# Substitutions in a nanobody against a FeoA-like domain

The target is the ferrous iron transporter FeoA-like domain-containing protein.

Target sequence: MKIPLSEVKKGETVKVNCVSCGFGLIKRLSSLGLYNGSDIKVIKNDSRGPLILKVLNSKIAIGRGQARKIIVEK

Starting nanobody, numbered sequentially along its chain: QVQLVESGGGLVQAGGSLRLSCAASGRTSIIYAVGWFRQAQGKEREFVATIFSDGGSTYYTNSVKGRFTISRDDATNTVYLQMNSLKPEDTAIYYCAATLDPDIYIVDRADGYDYWGQGTQVTVSS

The two are predicted to dock like this:
Amino acid sequence: MKIPLSEVKKGETVKVNCVSCGFGLIKRLSSLGLYNGSDIKVIKNDSRGPLILKVLNSKIAIGRGQARKIIVEK
Amino acid sequence: QVQLVESGGGLVQAGGSLRLSCAASGRTSIIYAVGWFRQAQGKEREFVATIFSDGGSTYYTNSVKGRFTISRDDATNTVYLQMNSLKPEDTAIYYCAATLDPDIYIVDRADGYDYWGQGTQVTVSS
Repeated sequence: MKIPLSEVKKGETVKVNCVSCGFGLIKRLSSLGLYNGSDIKVIKNDSRGPLILKVLNSKIAIGRGQARKIIVEK
Repeated sequence: QVQLVESGGGLVQAGGSLRLSCAASGRTSIIYAVGWFRQAQGKEREFVATIFSDGGSTYYTNSVKGRFTISRDDATNTVYLQMNSLKPEDTAIYYCAATLDPDIYIVDRADGYDYWGQGTQVTVSS
């Protein structure tokens, strides 16, 4: 099931599936080591503030506006 | 364009408390997040906590959860780190750091932050 990253609940792990994402967003994700098929775990998604993601051994903050544009698959 | 100055460090016995301050000046309205890092003798700088400008949400490293609280006073552009139940392993130079990037950044690594203070020493004796 494909959904925006902004809708993924805390504790869930999903795969990046951003075939239709804009080129700029794809480049930013790539620079952080995130490609289609990459696993990400959402460790914080409150009603306010950025999402916090666990990617390999790093924690990444992503603004909610960008998170709405990123498509993931459960 | 942003300056950060830490204060409040010192010597304290184990179990004690300290409150660190990070005063921001310059173009403070563009700060997206302020974080605290620490560096013990002979070790790499490690993440402690961050507070985001959007709604004041916070994120902590596991070893300080429940003991440390990060907060912000917007009227004075000052971020605080309240450190309770201090342990000798909390001994370090504490740095505050700020990032202006609202989109995507690495929150728990030093290279995710654009501006840094000079640090304040915290020493916890047993």

Every binding outcome here is a prediction drawn from a modeled structure, and neither is measured.

## CDR2 and the target surface around P50

The first mutant carries F52M in the nanobody's CDR2 and is a predicted loss against the starting design, our initial baseline. F52 rests against target residues P50, I52 and A61, and methionine reaches the same ones. Nearby, the binder's D54 shifts from target G49 to P50, S57 also meets P50, and T58 gains a backbone hydrogen bond to target K44. These do not compensate, perhaps because a flexible chain fills the patch less well than a flat ring.

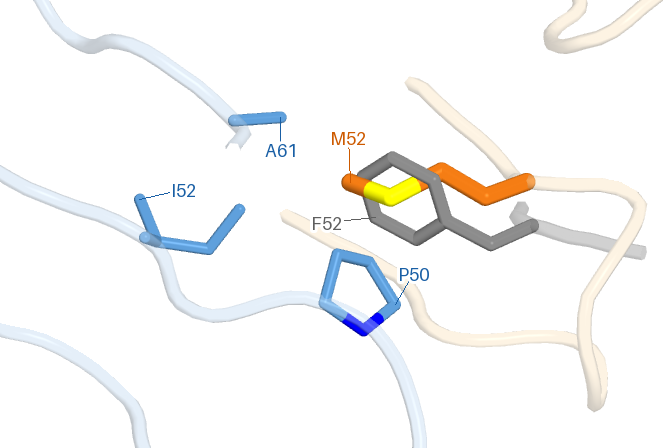
F52M beside target P50, I52 and A61, with the old side chain in gray, the new one in orange and target residues in blue. Dashes in these pictures mark polar contacts in a single prediction; a bond that most other predictions lack is treated as absent in the text.

With S57N, also in CDR2, the nanobody is less likely to bind, by the model. Serine only grazes target K44, R48, G49 and P50, whereas asparagine forms a hydrogen bond to the backbone of R48. The contacts do not explain the loss, though a new hydrogen bond need not repay the cost of taking polar groups out of water.

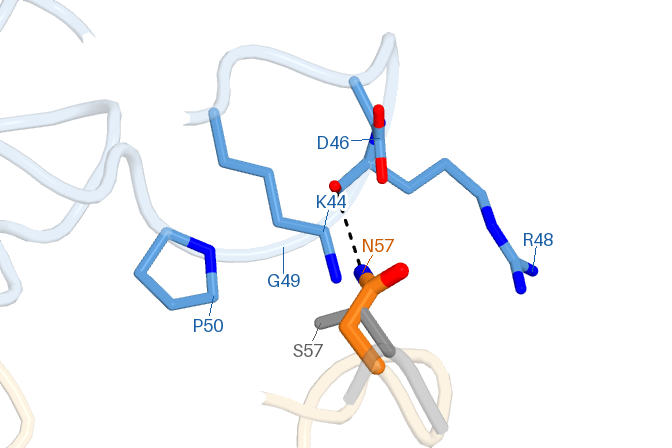
S57N with target K44, D46, R48, G49 and P50.

Combining T58S and Y59L in CDR2 gives a mutant expected to be a weaker binder. Position 58 skims target K44 with either side chain. Y59 lies against target I43, I52 and K59, and leucine gives up I43, while the binder's V107 picks up target I60. The shorter reach of leucine may matter, but the substitutions are not tested apart. The starting design remains the baseline.

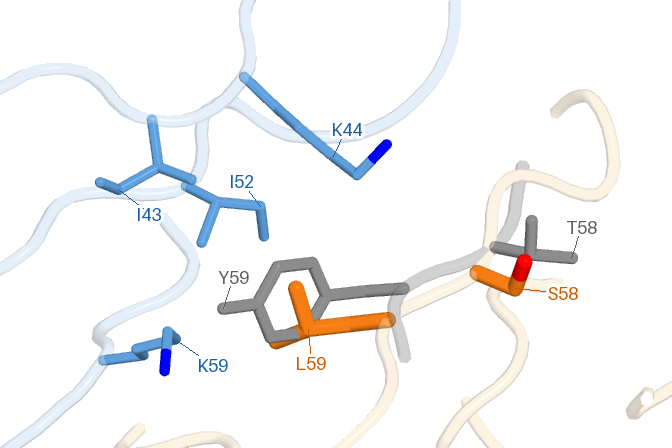
T58S and Y59L with target I43, K44, I52 and K59.

## CDR3 and CDR2 along the target strand

R109K, in CDR3, brings a predicted gain. Arginine makes only glancing contact with target S58, while lysine donates a hydrogen bond to the backbone of target N57, in the loop leading into that strand. Both are positively charged, so the benefit plausibly comes from how the smaller amino group fits there. This mutant becomes the baseline.

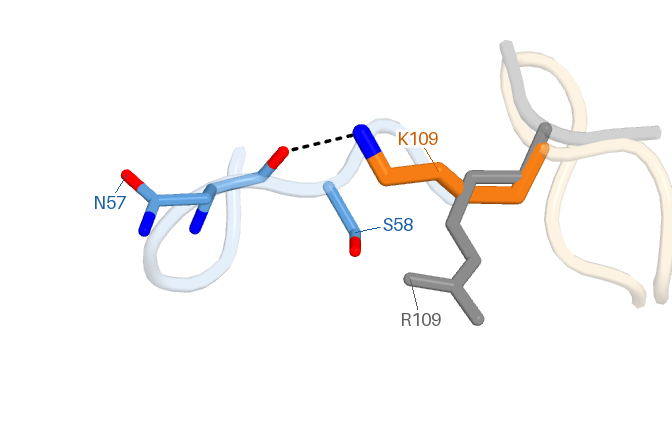
R109K beside target N57 and S58.

The next mutant pairs F52W in CDR2 with Y105Q in CDR3, and predicted binding is about unchanged. Tryptophan covers target P50, I52 and A61, as phenylalanine does. Glutamine keeps the backbone hydrogen bond to A61 but loses tyrosine's packing against it. Elsewhere in the binder, S57 bonds to the backbone of target R48, V107 gains target I60 and A61, and D54 leaves target G49. These effects may cancel, and neither substitution is kept.

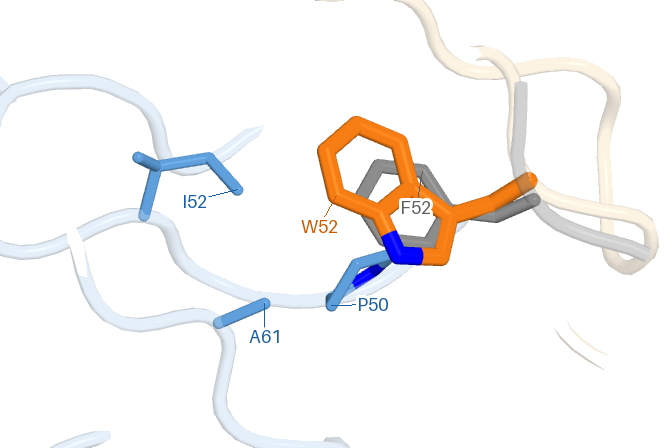
F52W with target P50, I52 and A61.

Y105M with D108W, both in CDR3, produces a large predicted loss. In the baseline, Y105 pairs with target A61, while D108 sits against target S58 and K59, bonding to the backbone of K59 and forming a salt bridge with its side chain. The model cannot place the mutant reliably, so there are no new contacts to read. Replacing a small, charge-paired residue with a bulky neutral one is a likely cause, though this pair alone cannot show it.

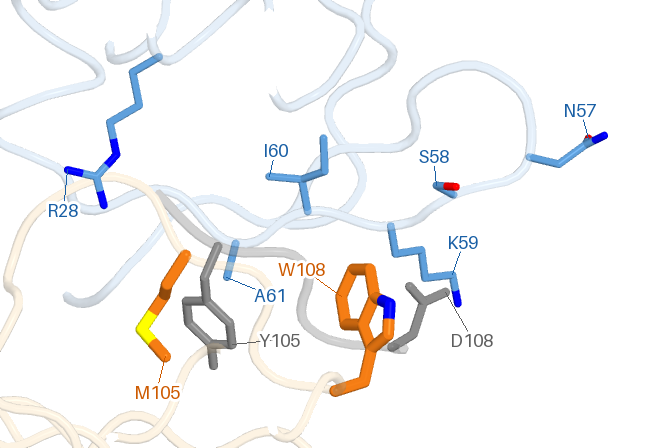
D108W and Y105M with target R28 and the stretch from N57 to A61.

A mutant carrying Y105I and V107W is far less likely to bind, by the model. The original CDR3 residues make backbone hydrogen bonds with target A61 and K59, respectively, as neighboring strands do in a sheet. No dependable arrangement emerges after the change. Tryptophan may be too large to let the backbones pair, but its effect cannot be separated from that of isoleucine.

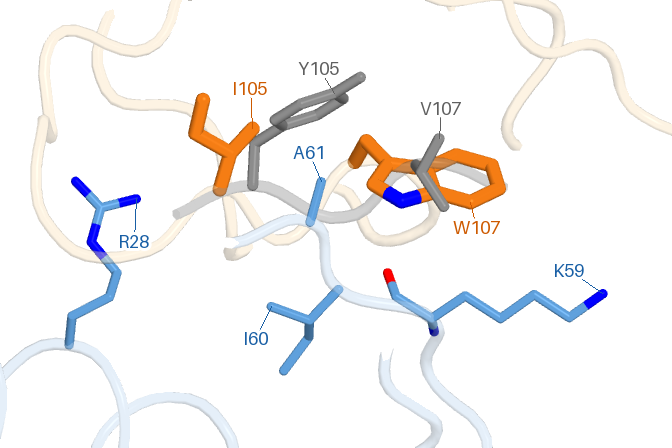
V107W and Y105I with target R28, K59, I60 and A61.

Together, G55L in CDR2 and D103Y in CDR3 leave the prediction essentially level. Leucine leans on target R48, which glycine hardly reaches. Tyrosine preserves aspartate's backbone hydrogen bond with target G63 and its contact with Q66. Meanwhile the binder's D108 loses its salt bridge to target K59, which may offset the added packing. The baseline stays the same.

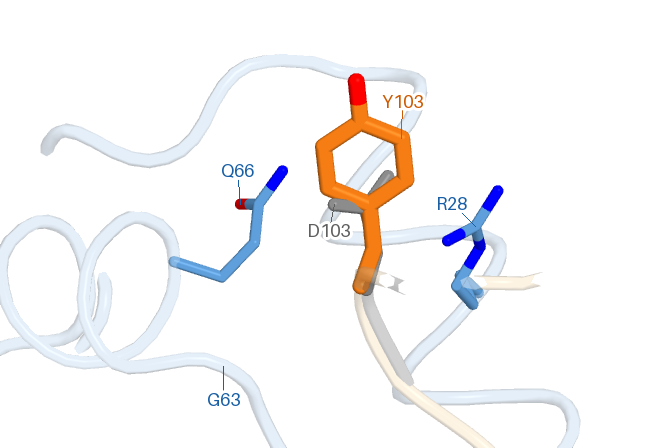
D103Y with target R28, G63 and Q66.

F52V, alone in CDR2, is expected to make a much weaker binder. The phenyl ring spans target P50, I52 and A61, and with valine the model finds no convincing way to seat the nanobody. Valine is hydrophobic but short, so this result and F52M together suggest that the patch needs a broad ring as well as a nonpolar partner.

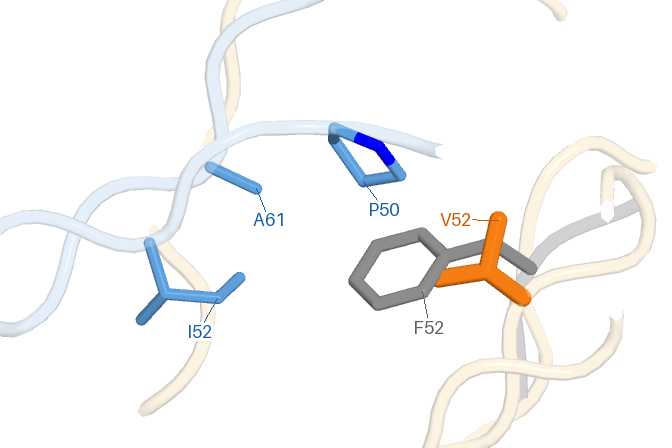
F52V with target P50, I52 and A61.

Introducing F52Y in CDR2 and V107L in CDR3 results in a predicted loss. Tyrosine holds target P50 and A61 but loses I52. Leucine keeps valine's backbone bond and packing with target K59 and adds I52 and A61, while the binder's T58 gains a backbone hydrogen bond to target K44. The enlarged side chains may compete for room around I52. Neither is carried forward.

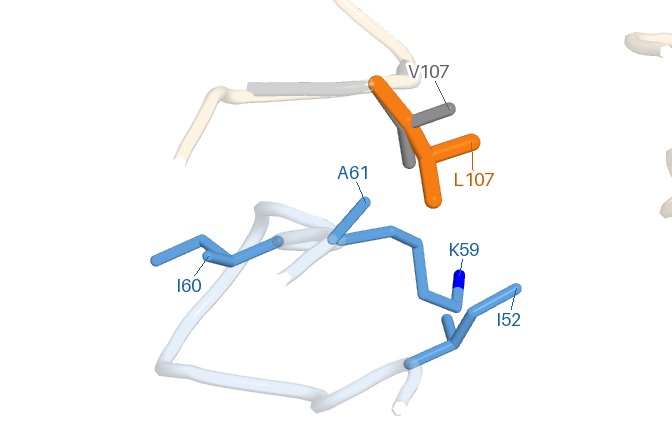
V107L with target I52, K59, I60 and A61.

With T99N and Y105M in CDR3, the nanobody is more likely to bind, by the model. Position 99 has no lasting contact with the target before or after. Methionine keeps the backbone bond to target A61 without tyrosine's packing there. Around it, the binder's V107 gains target I60 and A61, T58 makes a backbone hydrogen bond to target K44, and Y59 lets go of target I43.

CDR3 may settle more closely along the strand, but neither substitution can take the credit alone. The result does show that M105 can be accommodated, which points toward D108W in the earlier pairing. T99N and Y105M join R109K in the baseline.

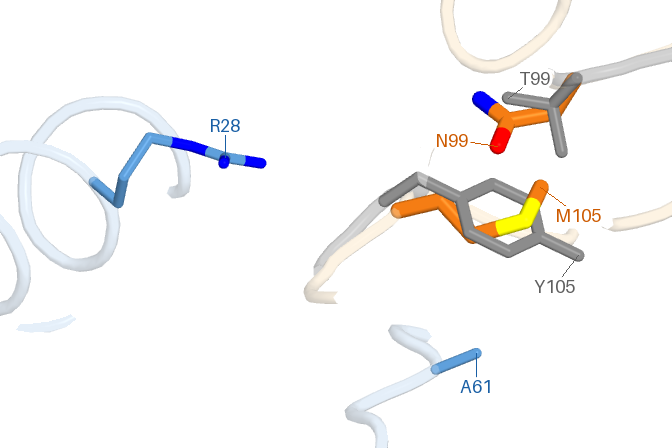
Y105M and T99N with target R28 and A61.

## CDR1 and the contacts around target A61

I30R, in CDR1, makes no appreciable difference to predicted binding. Neither isoleucine nor arginine stays in contact with the target, so the added positive charge appears to have no partner. The baseline keeps I30.

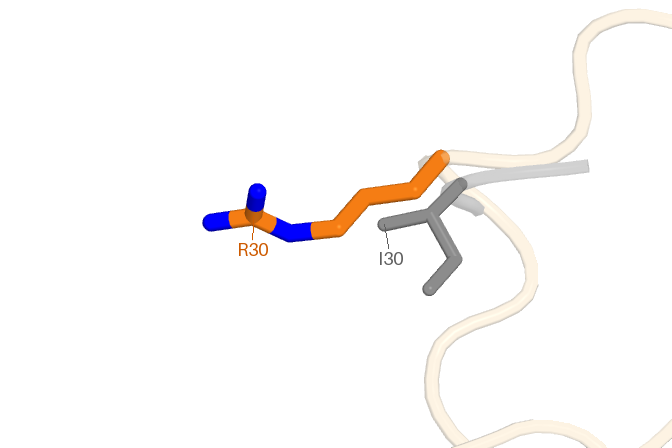
I30R, with no target residue near enough to be drawn.

Tried by itself, the CDR2 substitution F52Y is expected to give a weaker binder. Tyrosine meets target P50, I52 and A61 just as phenylalanine does, so the contacts alone offer no explanation. The only chemical difference is a hydroxyl, which may be awkward to fit or to bury at this largely nonpolar patch. F52 stays.

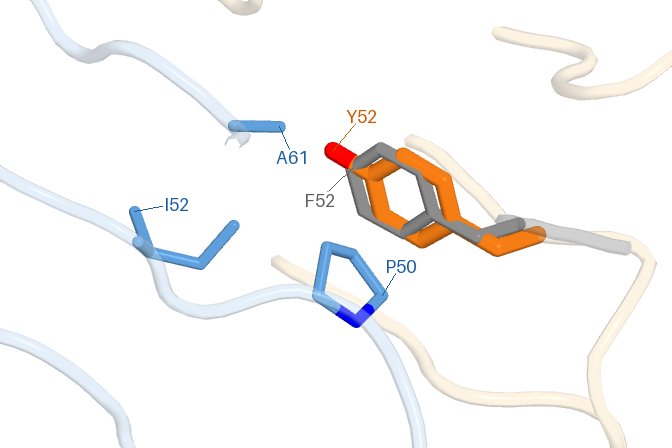
F52Y with target P50, I52 and A61.

The CDR1 mutant S29F is about as likely to bind as the baseline, by the model. Serine has no persistent target contact, and the much larger phenylalanine finds none either. A hydrophobic ring presumably adds little without a surface to cover, and it is not adopted.

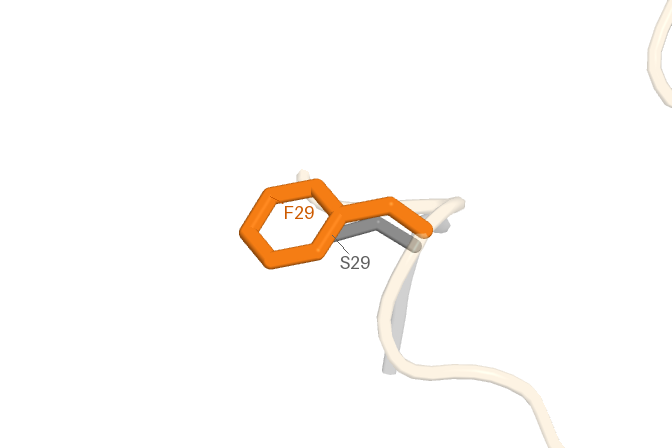
S29F, with no target residue within drawing range.

M105T, in CDR3, comes out as a predicted loss. The backbone hydrogen bond to target A61 survives, but the binder's V107 no longer reaches target I60. That contact appeared in the mutant that established this baseline, which suggests that side chain 105 influences how its neighbors sit on the strand. Methionine is retained.

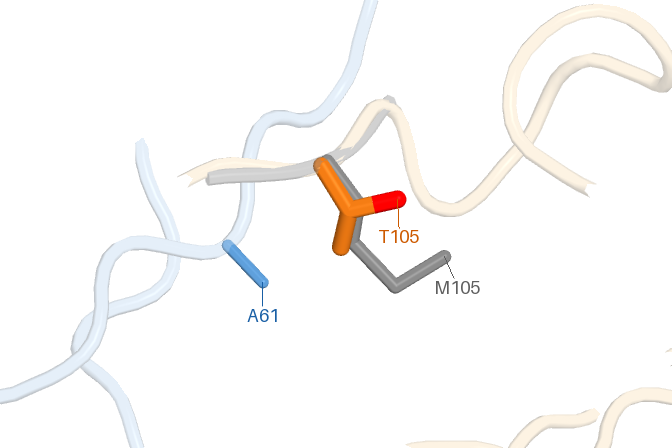
M105T beside target A61.

## Loop positions around the contact surface

Pairing V34T in CDR1 with A110P in CDR3 has a neutral predicted effect. Neither position engages the target consistently, with the old residues or the new. Threonine adds polarity and proline restricts the backbone, yet the model tolerates them together. The baseline is unchanged.

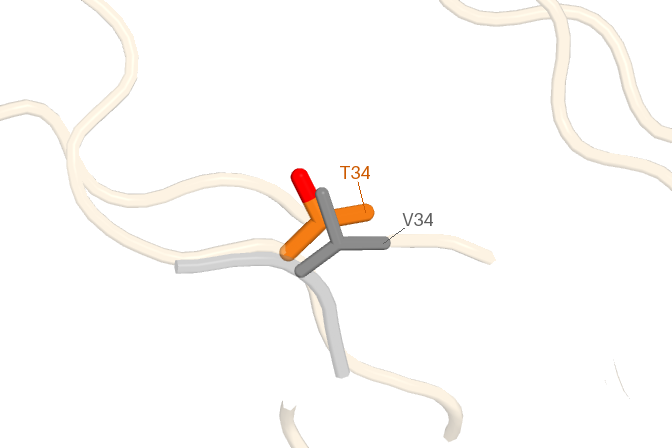
V34T, with no target residue close enough to show.

S29F returns alongside D111E in CDR3, and expected binding stays about the same. Position 29 again finds no regular partner on the target. Glutamate extends the negative charge at 111 by one carbon but, like aspartate, forms no stable contact. Neither substitution is kept.

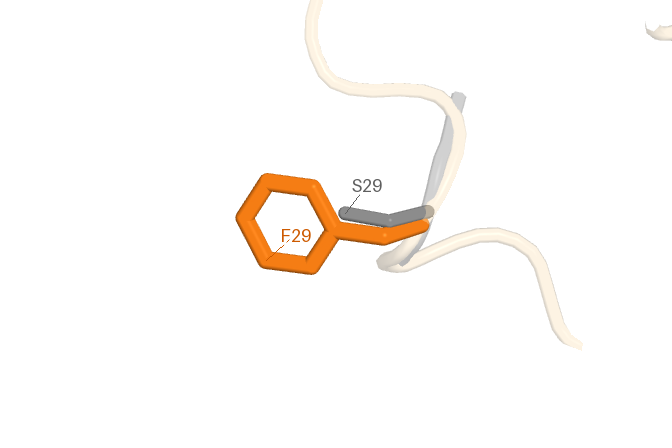
S29F in the mutant that also carries D111E, with no target residue near enough to be drawn.

On its own, A110P is neither a predicted gain nor a loss. Although it directly follows K109 in CDR3, neither alanine nor proline holds onto the target. The loop seems to accept the stiffer residue without benefiting from it, and alanine remains.

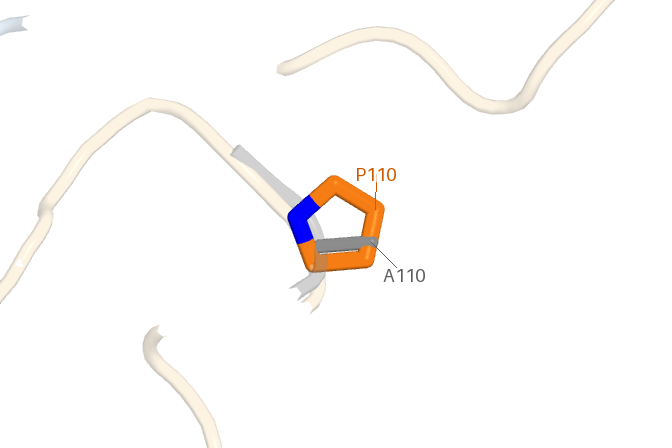
A110P, with no target residue within drawing range.

S53R, in CDR2, leaves the modeled likelihood of binding much as it is. Neither serine nor arginine makes sustained contact with the target, even though the adjacent F52 does. Being next to an interface residue in sequence does not ensure that a side chain reaches the target, and this substitution is not taken up.

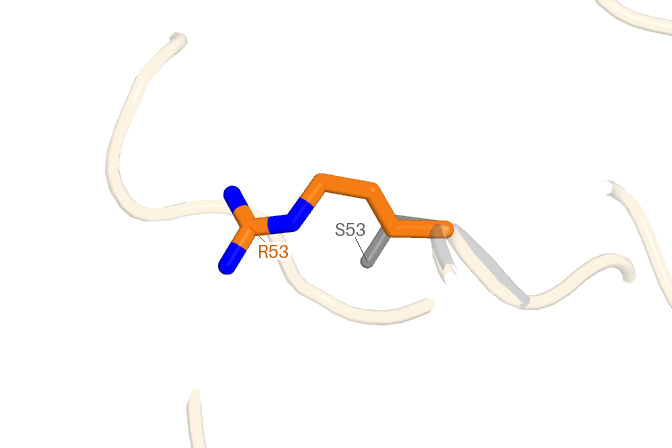
S53R, with no target residue close enough to show.

## The interface as a whole

The best design carries T99N, Y105M and R109K, and it is expected to be a much stronger binder than the starting nanobody. The model is confident of its interface.

Final sequence: QVQLVESGGGLVQAGGSLRLSCAASGRTSIIYAVGWFRQAQGKEREFVATIFSDGGSTYYTNSVKGRFTISRDDATNTVYLQMNSLKPEDTAIYYCAANLDPDIMIVDKADGYDYWGQGTQVTVSS

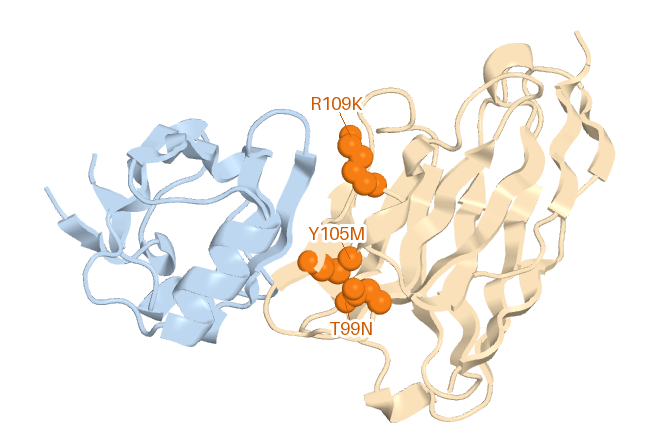
The final complex, with the target in pale blue, the binder in pale orange and the side chains that differ from the start as orange spheres.

The predictions favor a CDR3 that runs along the target strand, with binder D103, M105 and V107 making backbone hydrogen bonds to target G63, A61 and K59. Hydrophobic side chains support this pairing: I104 and I106 cover target L32 and I60, and the compact V107 meets target K59, I60 and A61. Methionine at 105, accompanied by N99, is preferred to threonine.

Charged residues flank that stretch. The favored design has acidic D101 and D108 opposite target R28 and K59, and a lysine at 109 that reaches the backbone of target N57. In CDR2, the predictions favor phenylalanine at 52 over the target's P50, I52 and A61, with T58 bonding to target K44 and the ring of Y59 against target I52 and K59.

By the model, the residues to avoid at 52 are methionine, tyrosine and especially valine, while tryptophan is tolerated in the one pairing tried. Asparagine at 57 is also disfavored. Larger residues at 107, tryptophan at 108 and leucine at 59 deserve caution, although that evidence comes only from paired substitutions. The changes tried at 29, 30, 34, 53, 110 and 111, which lack lasting target contacts, offer no clear predicted benefit.